# Substitutions in a minibinder against an Aeropyrum HMA domain-containing protein

The binder covered a surface made mostly of β-strands on its target, an HMA domain-containing protein from Aeropyrum. This surface combined nonpolar patches, charged side chains and an exposed strand edge. All structures and binding outcomes described here were computed rather than measured.

Target sequence: MDNTVCGEACGAVVSMLESMGFTVSVSRESYATLTGGVARRDVVRGIRTSPQPAKVSVYLRGDGSIGKVHIFVRGSLGSPRLEALEEAGASVDEVDGDTIITVKRLRLEDLGGILAIVF

Starting 70-residue binder: MIEIKLSKDITVVLQKPDKRELENAKLSFYENGELKETLSIDEDSGLDENKNLKAQLKPHAKRIAAKSLQ

In silico complex, binder last:
């Protein structure tokens, strides 16, 4: 169940993805901790079908920074984009001709640059 | 899918999704066959899926058992 309230970092990510043509949803995810507890975080997800099918998931930490960004893009990326992503610290996988990109530990202000490389 | 018995009464099932789904792996905890909770697991969990998960998940089994007594 998604609450309607979206903090500043969450709202910024939603606005950014919407400006890029994604249909965006926000959820609160419970995850297991090392100490046996349960923690919660906001997850902003975007899906779009044009100009190419893509999905983005942005996992926010409590301080407004980004713990992880996952990106799925139908098809492959060209070498300049792959090189730029590697220089930015991203991991890039190819699965059946499609591309999956993972970036960990990212400042909120740097998200736009990552997305601009991919899209 | 991996099933791990954590105690006499508690079992956990780990499900890892296809990478393209962009979903985290899930832990589903059962007590005496009844699903009690489902939690995501990823890098922020601090758990290492490649090591002895039974030992790492015992604190969760203790938490679930304590809740059932209350």
């Amino acid at each position: 169940m998604d609450n309607t309230v979206c903090g500043e970092a969450c709202g910024a990510v939603v606005s950014m993805l919407e400006s890029m043509g994604f249909t965006v949803s926000v959820s609160r995810e419970s995850y297991a901790t090392l100490t046996g507890g349960v923690a919660r975080r906001d997850v902003v997800r975007g899906i779009r079908t044009s100009p190419q099918p893509a999905k983005v998931s942005v996992y926010l930490r409590g301080d407004g920074s980004i713990g992880k960004v996952h990106i799925f893009v139908r098809g492959s990326l060209g070498s300049p984009r792959l090189e730029a992503l590697e220089e930015a610290g991203a991991s890039v996988d190819e699965v059946d001709g499609d591309t999956i990109i993972t970036v960990k530990r990212l400042r909120l202000e740097d998200l736009g640059g990552i997305l601009a490389i991919v899209f | 899918m991996i099933e791990i018995k954590l105690s006499k009464d508690i079992t956990v099932v780990l499900q890892k999704p296809d990478k393209r789904e962009l979903e985290n792996a899930k832990l589903s905890f059962y007590e005496n066959g009844e699903l009690k909770e489902t939690l995501s697991i990823d890098e922020d969990s601090g758990l290492d899926e490649n090591k002895n998960l039974k030992a790492q998940l015992k604190p969760h089994a203790k938490r679930i058992a304590a809740k059932s007594l209350q």

Initially, binder residues 19–24 formed a loop against the target's strands, while L39 and S40 in the binder's fourth strand ran alongside target residues 29–32. The following binder loop and helix supplied further contacts.

1. Owing to L27W, in the binder's third strand, the predicted complex weakened. L27 had only grazed target A32, and tryptophan made no stable contact. Binder E23, N24 and L39 lost contacts with target R45, E29 and S30, respectively, suggesting that the larger ring disturbed the interface indirectly.

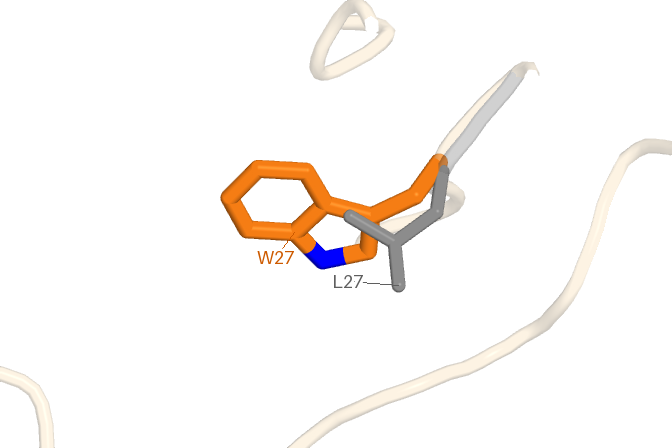
L27W is shown with the old binder laid onto the new pose, the old side chain gray and the new one orange; target residues, blue in close-ups, are too distant to appear. These views use one predicted model apiece and draw its polar contacts as dashes; the discussion ignores those that don't recur across predictions.

2. Introduced into the binder, K19A gave a predicted affinity that was essentially conserved. This loop lysine had formed a salt bridge with target D93, whereas alanine merely brushed target I100. The bridge appeared dispensable, but the substitution was not retained.

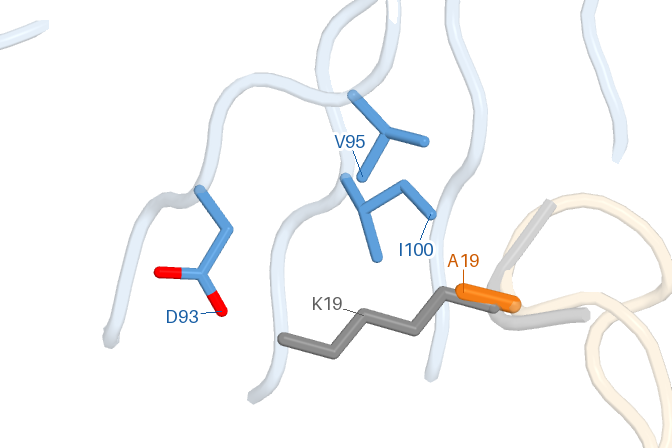
K19A is shown with target D93, V95 and I100.

3. Predicted binding strength for the D42V/P59A variant was far lower than for the starting design. Loop residue D42 had paired with target R41 and K68, and helix residue P59 had lightly touched target T35 and G36. The variant could not be placed reliably. Losing an acid between two basic residues was a plausible cause, although neither substitution was tested alone.

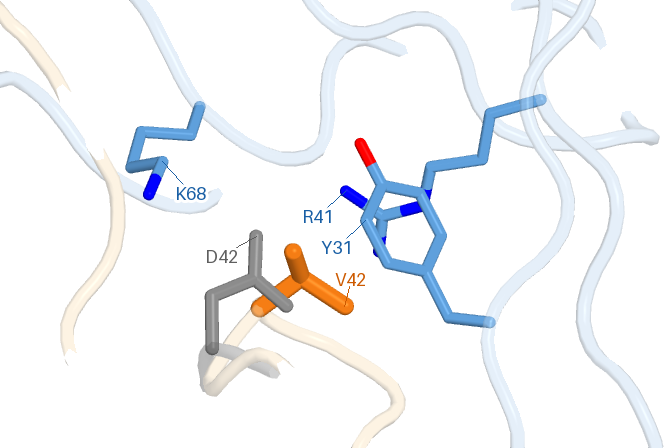
D42V is shown with target Y31, R41 and K68.

4. With S45M, the binder was predicted to grip the target worse. The loop serine had hydrogen-bonded to the backbone of target A32 and L34. Methionine only packed against those residues, which apparently did not compensate for the lost bonds.

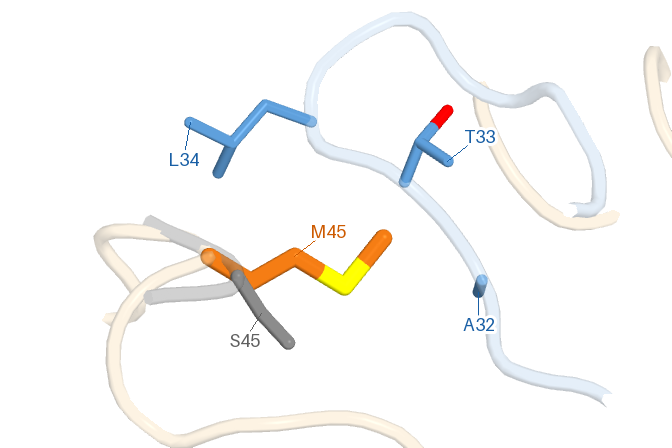
S45M is shown with target A32, T33 and L34, the old binder laid onto the new pose.

5. Carrying R63F, the binder formed a modelled interaction far weaker than that of the starting design. The helix arginine had hydrogen-bonded to the backbone of target G36, which a phenyl ring cannot do. No reliable binding arrangement emerged for the variant.

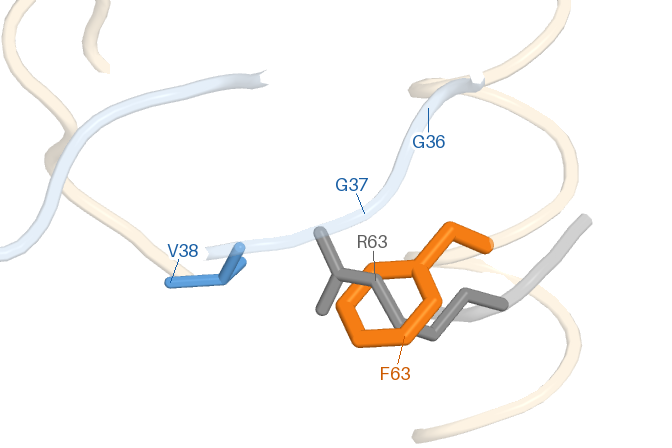
R63F is shown with target G36, G37 and V38.

6. Owing to R20K, the predicted complex strengthened, and this variant became the best design so far. Like arginine, the loop lysine packed against target F72 and V95 and paired with target D98. It gave up the salt bridge to target D96 but added packing on D98 and a hydrogen bond to the V95 backbone, suggesting that the smaller charged group fitted better.

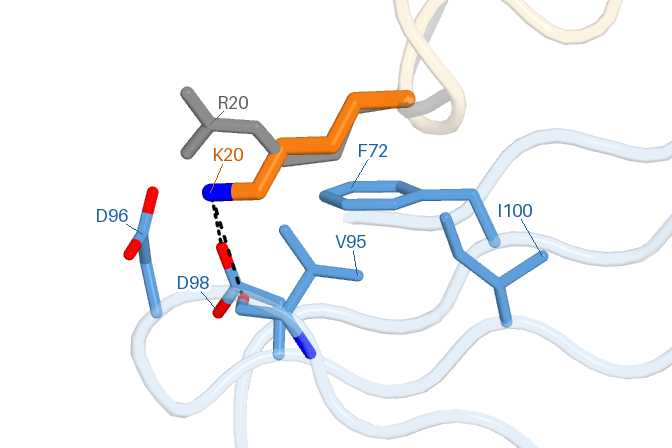
R20K is shown with target F72, V95, D96, D98 and I100.

7. Introduced together, K20R/K54R compromised the predicted affinity. The restored arginine kept only the packing against target F72, losing lysine's contacts with target V95 and D98. Helix position 54 made no stable contact in either form. The result agreed with a preference for K20, although K54R may have contributed.

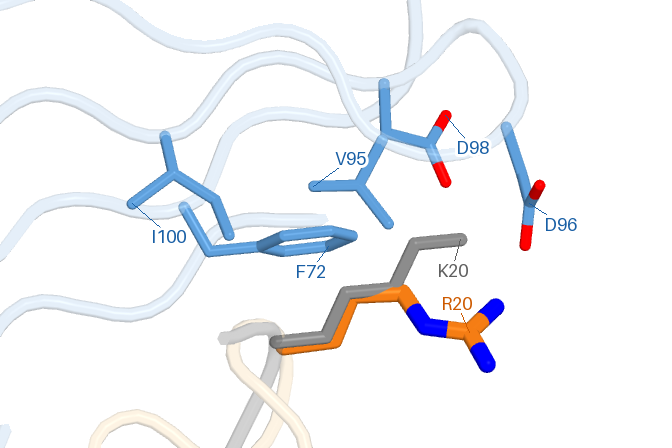
K20R is shown with target F72, V95, D96, D98 and I100.

8. Computed binding strength for the E23R variant seemed level with the best design so far, which was kept. The loop glutamate had only skimmed target Y59, and arginine found no lasting partner. This marginal role probably explained the tolerance of charge reversal.

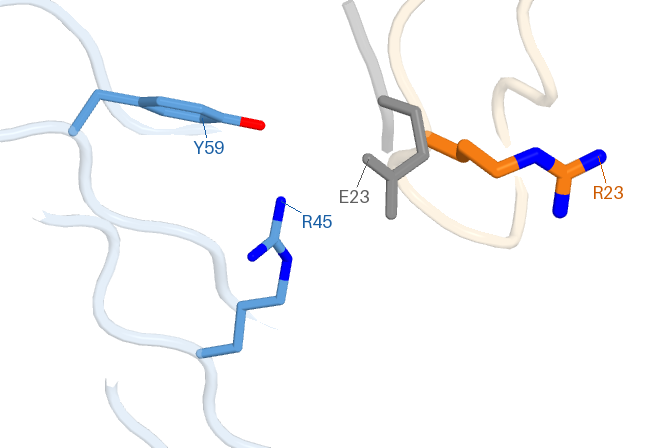
E23R is shown with target R45 and Y59.

9. With S40H/E43Y, the binder was expected to hold the target less tightly. Histidine preserved the strand's backbone pairing with target S30 and A32 and its packing on target E29 and Y31, but lost the hydrogen bond to E29. In the loop, tyrosine lost glutamate's salt bridge and packing with target K104 and made no steady replacement. The two effects could not be separated.

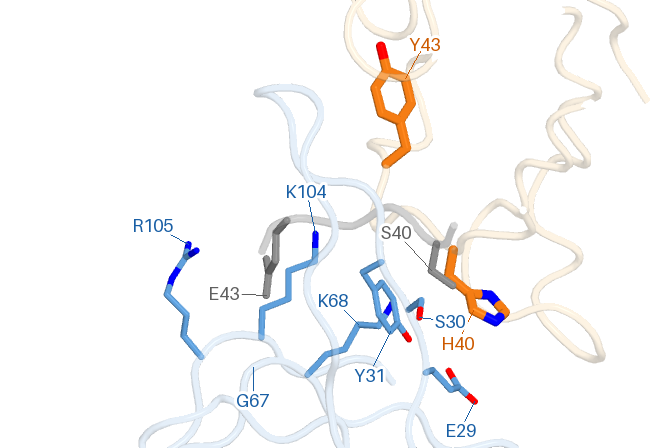
S40H/E43Y is shown with target residues including E29, S30, Y31, K68 and K104.

10. Carrying R63Q, the binder formed a predicted interaction far weaker than that of the best design so far. Glutamine rested against target G36 without hydrogen-bonding to its backbone. Together with R63F, this suggested that the site needed arginine's reach and hydrogen-bond donors, and that polarity alone was insufficient.

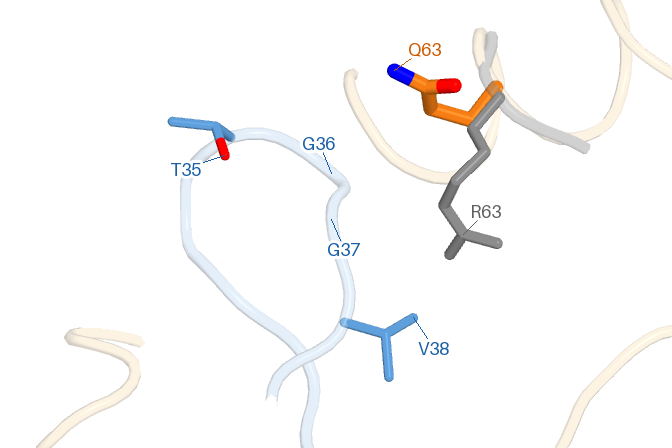
R63Q is shown with target T35, G36, G37 and V38.

11. Owing to G46Y, the modelled complex weakened. Glycine had made glancing contact with target L34, and tyrosine gained no stable partner. Binder S40 and E43 also lost packing on target E29 and K104, respectively. The loop may have depended on a backbone conformation that glycine adopts more easily.

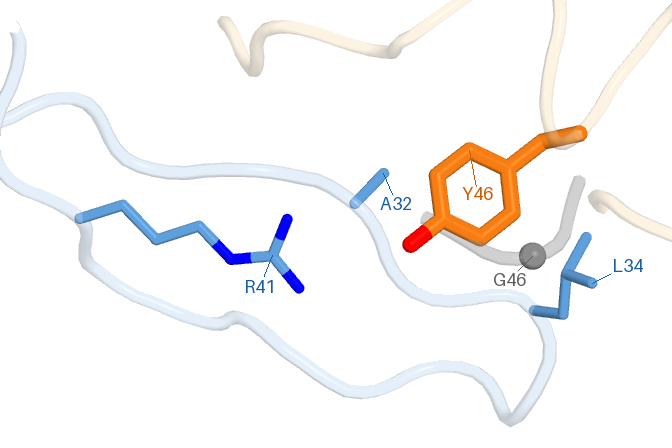
G46Y is shown with target A32, L34 and R41, the old binder laid onto the new pose.

12. Introduced into the binder helix, H60G severely compromised the predicted affinity. Histidine had packed against target A32 and G36 and hydrogen-bonded to the backbone of target T33, whereas the variant's placement was uncertain. Glycine both removes the side chain and tends to destabilize helices, and either effect could have mattered.

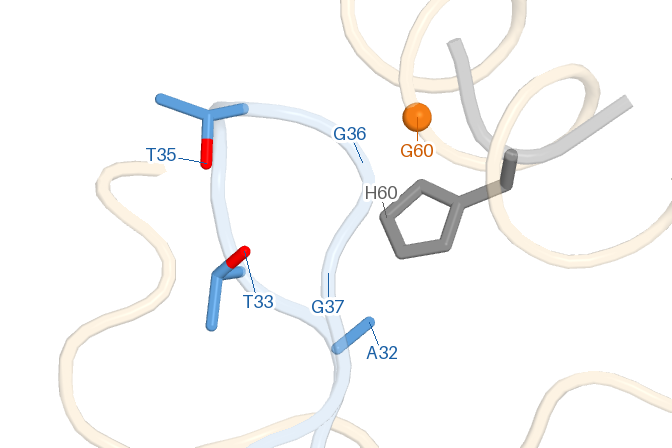
H60G is shown with target A32, T33, T35, G36 and G37, the variant laid onto the earlier pose.

13. Predicted binding strength for the L14F/L47F variant was higher than for the best design so far, and both substitutions joined R20K. Loop residue L47 had packed only on target L34, while phenylalanine also covered target A32 and T33. Position 14, in the binder's second strand, had no stable target contact before or after. The broader packing offered a plausible explanation, but an indirect contribution from F14 remained possible.

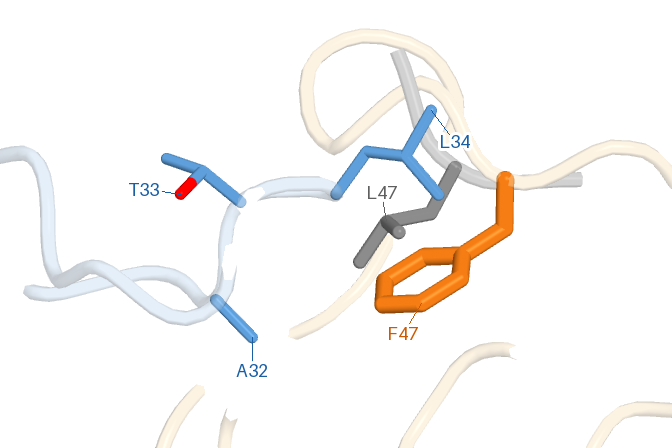
L47F is shown with target A32, T33 and L34.

14. With H60L, the binder was predicted to grip about as well as the best design so far, and histidine was retained. Leucine lost histidine's contacts with target A32, T33 and G36, while binder S45 and I64 gained packing on A32. Those histidine contacts thus seemed replaceable in this background, and the H60G result may have reflected lost bulk or helix stability.

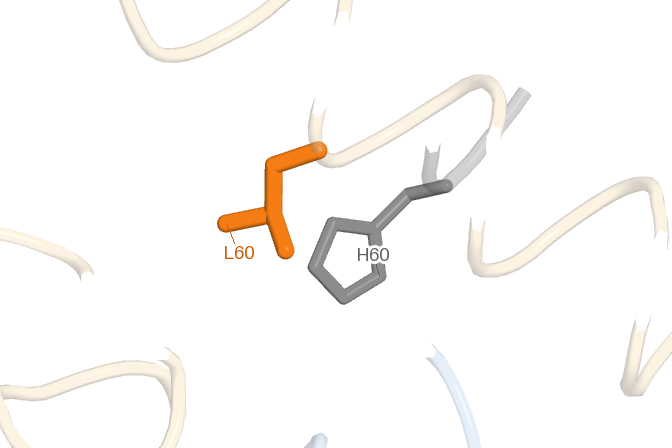
H60L is shown with the old binder laid onto the new pose and no target residue near enough to draw.

15. Carrying S40L, the binder formed a stronger predicted interaction than the best design so far, and the substitution was carried forward. Leucine lost serine's hydrogen bond to target E29 but kept the backbone pairing with target S30 and A32 and the packing on target E29 and Y31. Its larger nonpolar side chain probably suited the tyrosine ring and the glutamate's methylene groups. Binder N24 and D42 also gained contacts with target Y31.

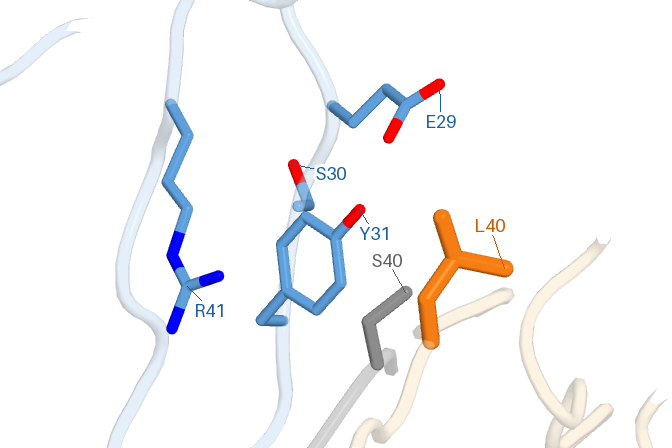
S40L is shown with target E29, S30, Y31 and R41.

16. Owing to L22I, the predicted complex weakened greatly. The loop leucine had packed against target K55, V56, H70, I71 and F72, with its backbone hydrogen-bonded to target R45. Isoleucine retained only the H70 contact, and binder K20 lost its packing on target F72. Because the two side chains are isomers, branching nearer the backbone probably spoiled the fit.

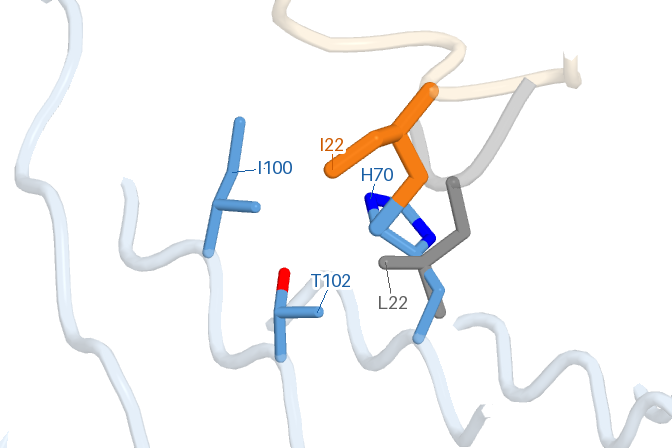
L22I is shown with target H70, I100 and T102, the old binder laid onto the new pose.

17. Introduced into the binder, E43N lowered the predicted affinity. By this stage, the glutamate formed a salt bridge with target K68 and a hydrogen bond with target H70. The shorter, neutral asparagine scarcely reached K68. A preference for a long acidic side chain here was also consistent with S40H/E43Y.

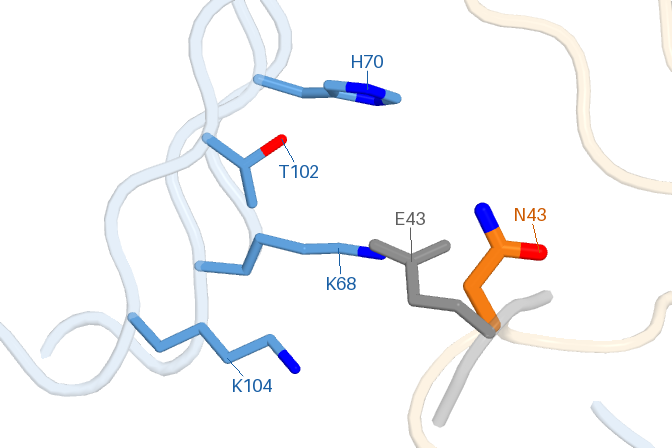
E43N is shown with target K68, H70, T102 and K104.

18. Computed binding strength for the K20Y/L39Y variant fell far below that of the best design so far. K20 had engaged target F72, V95 and D98, and strand residue L39 had packed against target S30, A32 and V38. No dependable model of the complex was obtained, so lost charge at position 20 could not be distinguished from crowding by either ring.

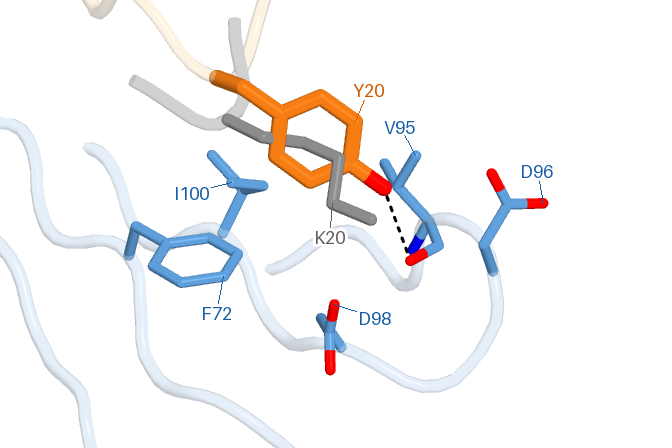
K20Y is shown with target F72, V95, D96, D98 and I100.

The best design overall carried L14F/R20K/S40L/L47F. Its interface was modelled with confidence, and its predicted binding was far better than that of the starting design.

Final sequence: MIEIKLSKDITVVFQKPDKKELENAKLSFYENGELKETLLIDEDSGFDENKNLKAQLKPHAKRIAAKSLQ

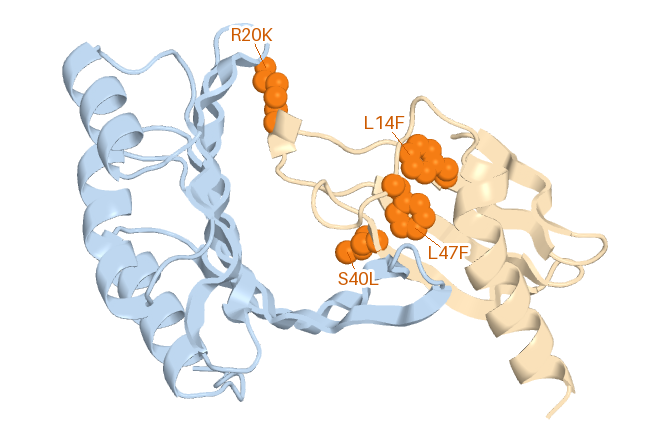
The final complex is shown with the target pale blue, the binder pale orange and the substituted side chains as orange spheres.

Overall, the predictions favored a binder strand paired with the backbone of target S30 and A32, with leucines at binder positions 39 and 40. In the earlier loop, they favored leucine at 22 against the patch around target H70 and F72, and lysine at 20 beside target V95 and D98. Acidic residues at binder 42 and 43 suited the basic region around target R41 and K68, and arginine at 63 suited the backbone of target G36. Phenylalanine at binder 47 covered target residues 32–34, although the evidence for positions 39, 42 and 47 came only from paired substitutions.

Binder positions 19 and 23 tolerated the changes tried, and position 60 accepted histidine or leucine. The predictions disfavored isoleucine at 22, glycine at 60, phenylalanine or glutamine at 63, removal of the acids at 42 and 43, and the bulkier side chains tried at 27, 45 and 46.